The target is a protein-tyrosine-phosphatase from Cellvibrionaceae.

Target sequence: MLKRLDQKIKNSFGSKKGMARAIWHYSSMMLGKYRPYQSVDFDSVERLVFICAGNICRSPLAEAVANSMGFPSVSYGLHCRGGDPADPRARSFAESISLDLSLHITRNFQDYTYQSGDLIVGMEPSHLAALRDREIPPTTTITLAGLWLPKAKPYIHDPHNTCDMFFDRCEREVALSAMHLSSRAS

Starting binder sequence: MKIETREEAIKYARENGFEELAEALENTPESKMKKVKKKLKKLVLKFPPTKDSISAALILNQYIRRV

Predicted structure:
């Protein structure tokens, strides 16, 4: 019984900490905390800038999806050294949807240079909070990828070090959110 | 996989459950396709309710981009 429950938690939330985090963020969303990030003037968006922690699982896939749809995008990691390939499971997922991440090289967000028309897309609220310490124009438009899913989610969990089922779910959410963002910005 | 013609796009959309997209493609003459391109791009995102269709949607979108 405890082993089955633990596996269900891992499959749905990645971990017990992931479940607690989900409950917190959904409660915050119900209270309207993320509403400012849903007010995006997509007509002014010229490029999507996807960010996550490592630039190995979530943001590289989002970038590949957006570019495959014909909308310019780049990606960065907040906590990566740069120069590393995408995660092997992220590469496998991209291949399964006919995209190629084999040439992806991680880039730290410190190398980001603001461009007019940029929409910065974080995967979790903590990614947006980290931007406060970065030198970007204060008028830069920022959002969360999960808010643009058909059923809005307050965050897309880091799939690194999670079971294959949860990894696949997270990557699907990333891909779908990038598709919707690209479509709205087009 | 690569879709080259409108007829191929219609068939592929139907096979993958994108019924509204298939209908829109059928009802739009080739000469008017550019006029409805934005609508077609939105319809690509209307997935069948019981099917993971990300790959199919991306393939259909690549055809629509070339319209």

None of these binders was made or tested, and all structures and effects on binding are computed predictions.

## Trial 1: D52L

The starting design was the current lead at the outset, and its D52, in helix 4, formed a salt bridge with the target's R172. The model suggested that D52L left affinity far lower than before. The variant could not be placed reliably on the target. Leucine is close to aspartate in size but uncharged, so the lost charge pairing was a likely cause.

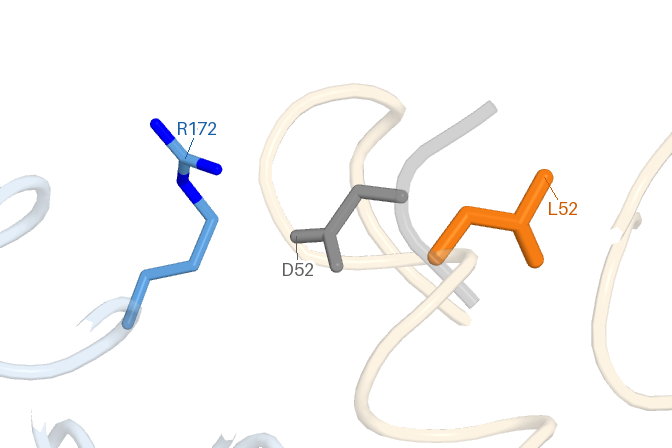
D52L beside the target's R172, with the old side chain in gray, the new one in orange and target residues in blue. Each close-up shows one of several predicted models, with close polar atoms joined by dashes; the text follows the consensus of the predictions, so the two can differ.

## Trial 2: F47N

The binder's F47, in the loop between helices 3 and 4, rested against the target's L176 and M179. F47N was predicted to be unfavorable for binding. The asparagine made no lasting contact with the target, probably because a small, polar amide could not cover two greasy side chains as the aromatic ring had.

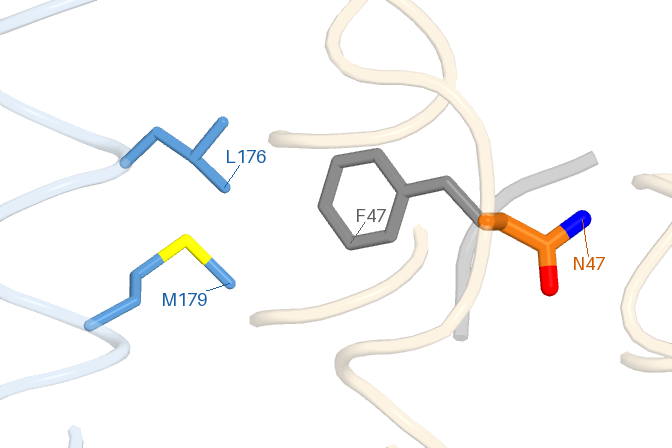
F47N with the target's L176 and M179.

## Trial 3: L45K

L45, in the binder's helix 3, lay against the target's M179 and H180. The binder with L45K was expected to bind much less avidly than the current lead. The model found no dependable arrangement for the complex. Burying a charge against methionine costs water interactions that nothing repays, which may explain the drop.

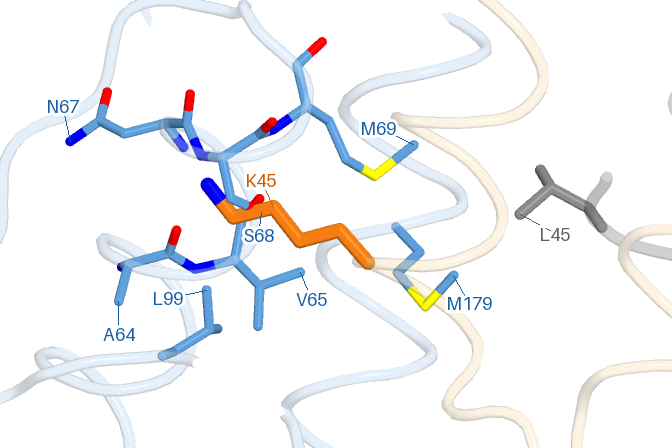
L45K, laid onto the earlier design's pose, with target residues including V65, S68, M69 and M179.

## Trial 4: R65N

Near the end of helix 4, the binder's R65 leaned on the target's M69 and G70. When R65N was introduced, predicted binding declined. The asparagine formed a hydrogen bond to the backbone of M69, but apparently this did not make up for the surface that the long arginine had covered. A new hydrogen bond is not automatically a net gain.

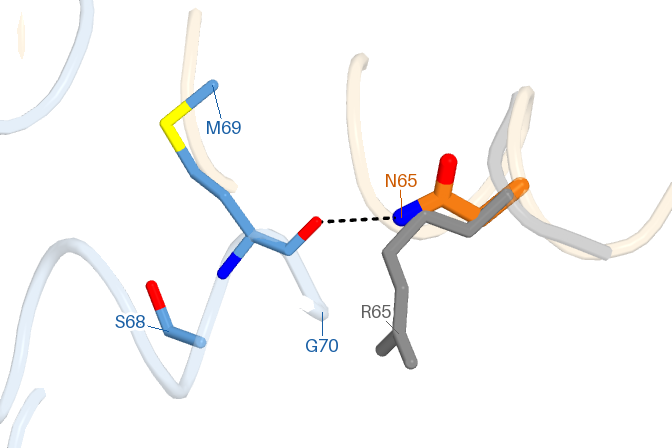
R65N with the target's S68, M69 and G70.

## Trial 5: N61E

N61E changed a helix 4 residue that touched the target's M69. The binder's predicted hold was neither appreciably tighter nor looser, and the mutation was not kept. Glutamate maintained the contact with M69. The position was probably exposed enough for the charge to stay in water.

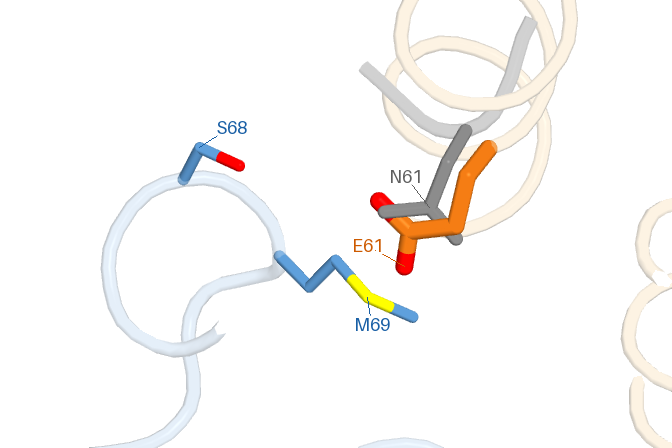
N61E with the target's S68 and M69.

## Trial 6: A57E

The binder's A57, also in helix 4, only grazed the target's M179. In the model, the A57E change seemed to hurt badly. No trustworthy bound structure emerged. A plausible reading is that alanine occupied a tight, nonpolar space with no room for a larger, charged group. A residue that makes little contact can still be hard to replace.

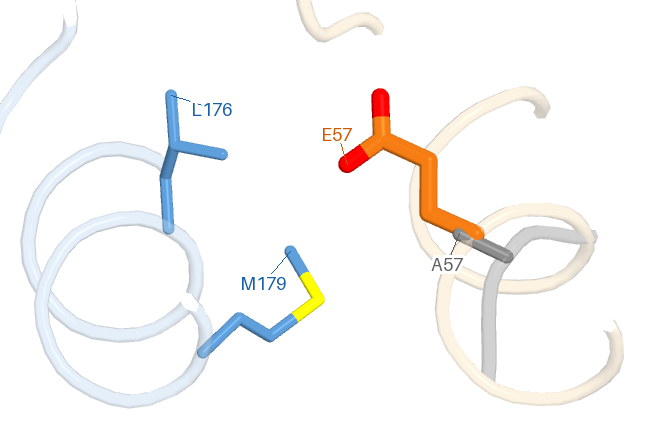
A57E with the target's L176 and M179.

## Trial 7: F47E

F47E returned to the binder's loop phenylalanine, which covered the target's L176 and M179. The model suggested that the mutation left affinity lower than before. Glutamate did not engage the target consistently, although the binder's P49 came to rest on L176. With asparagine and glutamate both falling short, the shared problem was probably the loss of a large hydrophobic group.

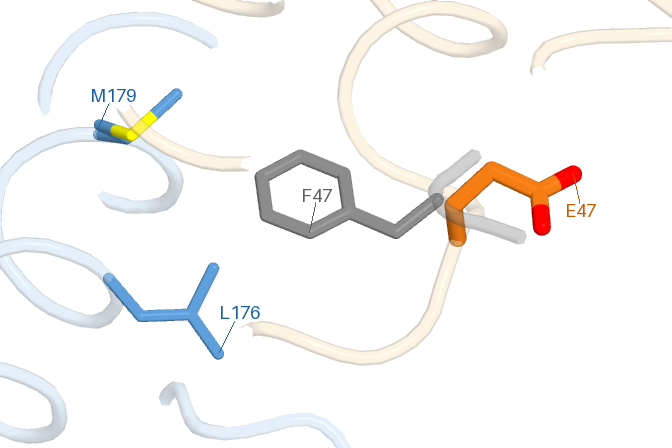
F47E with the target's L176 and M179.

## Trial 8: L45H

L45H put an imidazole ring in place of the binder leucine that met the target's M179 and H180. It was predicted to be unfavorable for binding. Histidine kept both contacts and added a hydrogen bond to the target's S183. Elsewhere, the binder's K51 reached the target's I97, while its I54 and R65 lost touch with the target's A175 and M69, respectively. The ring seemed a partial substitute for leucine, more polar and accommodated only by shifting other contacts.

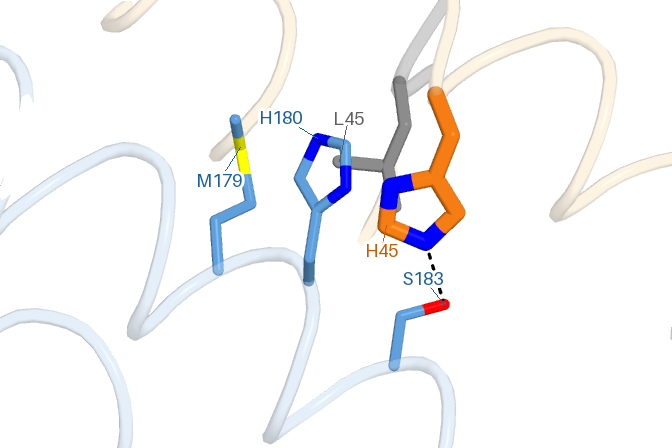
L45H with the target's M179, H180 and S183.

## Trial 9: L58A

L58, in the binder's helix 4, nestled among the target's M69, I97, L99 and M179. The binder with L58A was expected to bind far less avidly than the current lead. Alanine only brushed M179. The binder's Q62 and R65 gained hydrogen bonds to the backbone of the target's S68 and G70, respectively, and R65 came away from M69. These peripheral bonds apparently could not compensate for emptying a hydrophobic pocket.

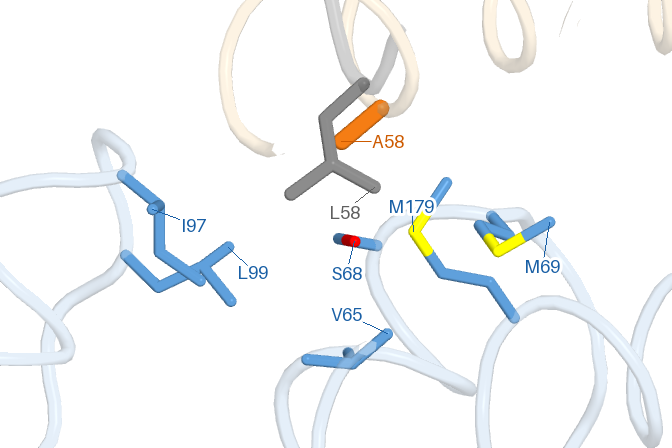
L58A with target residues including M69, I97, L99 and M179.

## Trial 10: L45Q

L45Q offered a neutral amide where the binder's leucine contacted the target's M179 and H180. When it was introduced, predicted binding declined sharply. The model could not settle on a binding mode. Since glutamine is uncharged, the earlier lysine result was probably about more than charge, and the site appeared to prefer a nonpolar side chain.

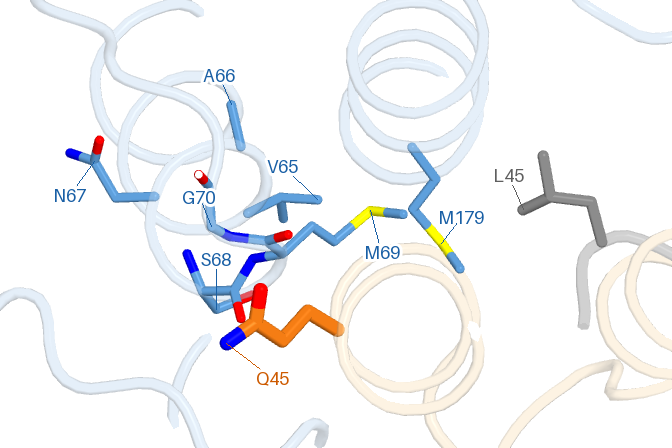
L45Q, laid onto the earlier design's pose, with target residues including S68, M69, G70 and M179.

## Trial 11: N61F

N61F placed an aromatic ring where the binder's asparagine touched the target's M69. The predicted hold on the target was about the same, and the starting design remained the current lead. Phenylalanine contacted the target's M69 and S183, and the binder's Q62 bonded to the backbone of the target's S68, but the binder's R65 lost its contact with M69. These changes may have cancelled out. With glutamate also tolerated, position 61 looked permissive.

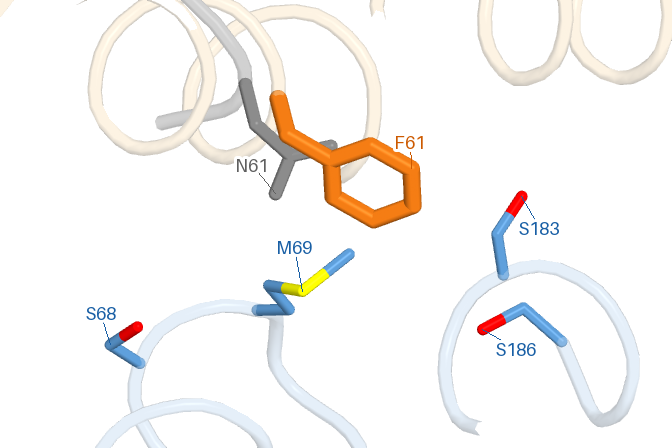
N61F with the target's S68, M69, S183 and S186.

## Trial 12: P48A

The binder's P48, in the loop just after F47, had no persistent contact with the target. The P48A change seemed to help predicted binding, and the variant became the current lead. Alanine stayed off the target too, but the binder's P49 gained a backbone hydrogen bond to the target's R172, and its K51 settled against the same arginine. Proline restricts backbone geometry, so removing it may have let the loop position its neighbors better.

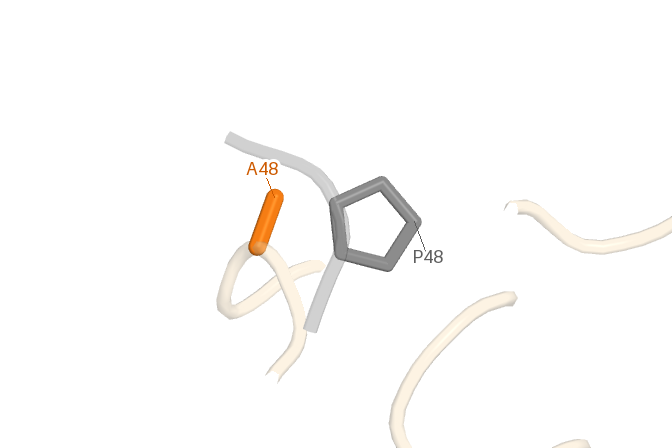
P48A, with the old binder laid onto the new pose and no target residue close enough to be drawn.

## Trial 13: P49I

In the current lead, now carrying P48A, P49 lay against the target's L176 and made the backbone hydrogen bond to R172. The model suggested that P49I left affinity lower than before. Isoleucine only skimmed those two residues. The binder's F47 also lost the target's L176 and M179, and its K51 lost R172. This proline, unlike its neighbor, probably held the loop in a useful shape.

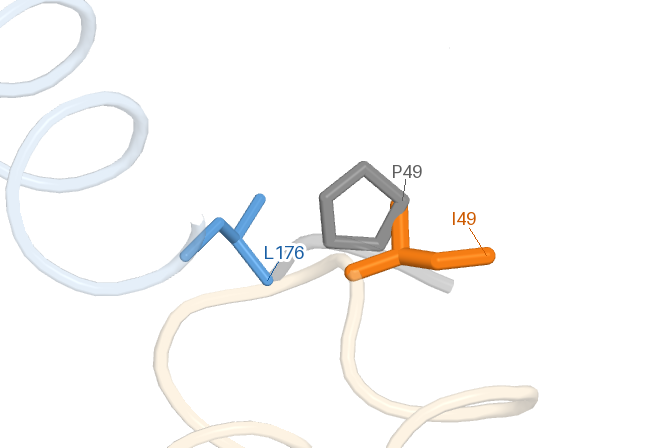
P49I with the target's L176.

## Trial 14: L45G

L45G removed the binder side chain that rested on the target's M179 and H180. It was predicted to be strongly unfavorable for binding. The binder's placement became uncertain. Glycine offers no side chain to bury and can also destabilize a helix. Together with lysine, histidine and glutamine, it suggested that this site needs both bulk and nonpolar character.

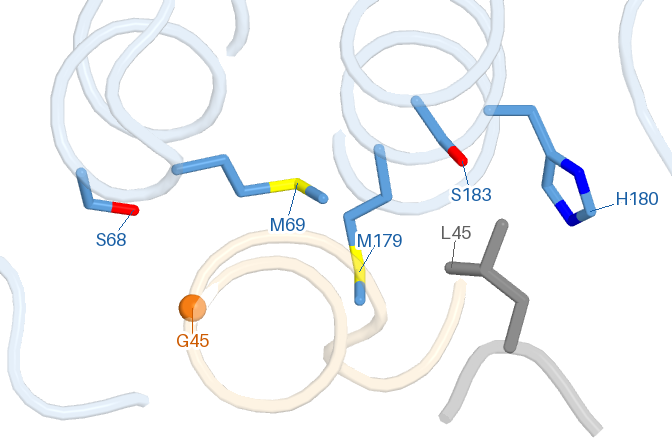
L45G, laid onto the earlier design's pose, with the target's S68, M69, M179, H180 and S183.

## Trial 15: L58I

In the current lead, L58 contacted the target's M69, L99 and M179. The binder with the isomeric swap L58I was expected to bind much less avidly. Isoleucine kept L99 and M179 but lost M69. The binder's N61 gained a hydrogen bond to the M69 backbone, while its I54 lost the target's A175. Isoleucine branches closer to the backbone than leucine does, so the pocket seemed to select for shape as well as hydrophobicity.

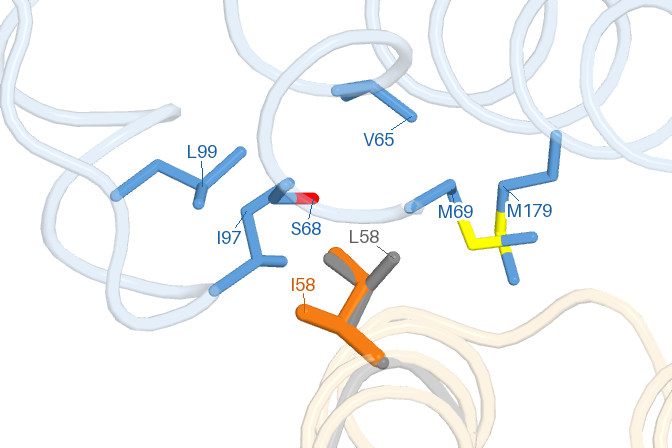
L58I with target residues including M69, I97, L99 and M179.

## Trial 16: L58K

L58K introduced a charge where the binder's leucine met the target's M69, L99 and M179. With it, predicted binding declined steeply. The model gave no credible docked structure. Lysine's amino group was probably ill suited to such oily surroundings, and its unbranched chain, like alanine and isoleucine, lacked leucine's shape.

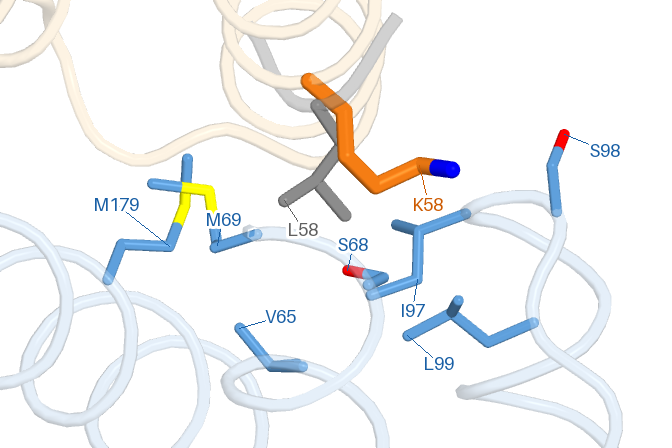
L58K with target residues including M69, I97, L99 and M179.

## Trial 17: S55R

S55R lengthened a helix 4 residue that touched the target's I97. The binder's predicted hold became tighter, and this variant became the current lead. Arginine kept the I97 contact, extended to the target's S98 and formed a hydrogen bond to the backbone of S96, although the binder's I54 lost a contact with the target's L176. Arginine likely suited this rim because its hydrocarbon stem could lie along the surface while its polar tip reached the backbone.

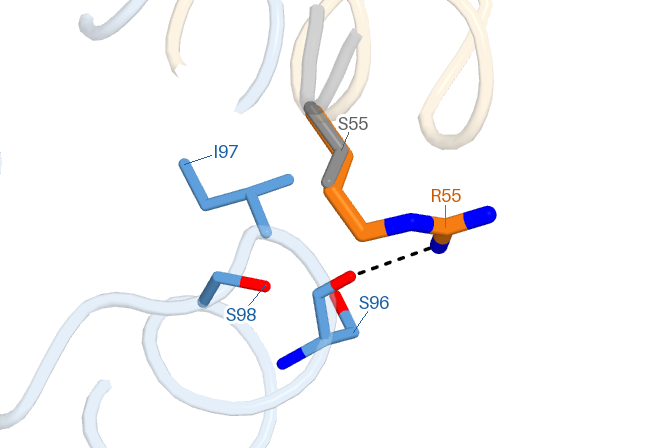
S55R with the target's S96, I97 and S98.

## The final design

The best design overall carried P48A and S55R. It was predicted to bind far better than the starting design, and its interface was modelled with confidence.

Final binder sequence: MKIETREEAIKYARENGFEELAEALENTPESKMKKVKKKLKKLVLKFAPTKDSIRAALILNQYIRRV

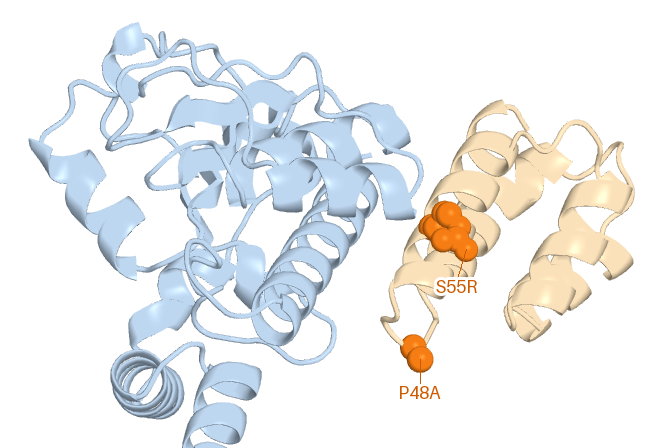
The whole final complex, with the target in pale blue, the binder in pale orange and the side chains that differ from the start as orange spheres.

## What this target wants from a binder

The predictions favor well-fitted hydrophobic side chains at the center of the interface. The binder's L58 sat among the target's M69, I97, L99 and M179, its L45 against M179 and H180, and its F47 against L176 and M179. Every replacement tried at these positions weakened predicted binding, even isoleucine at 58. The binder's I54 contacted the target's I97, R172 and A175, but was never varied.

In the binder's loop, the predictions favor alanine over proline at 48, and proline at 49, whose backbone bonded to the target's R172. At the rim, they favor arginine at 55, reaching the target's S96 to S98, and at 65, beside the target's M69. Position 61 accepted glutamate or phenylalanine with little change.

Charge pairing also appeared to matter. The binder's D52 was preferred over leucine in the starting design, although its salt bridge to R172 was not among the final contacts. In the final model, the binder's untested K51 paired with the target's D168 and lay against F93.

The predictions argue against polar or undersized residues at binder positions 45, 47 and 58, against a large charged residue in place of A57, and against giving up close nonpolar contact for an extra hydrogen bond.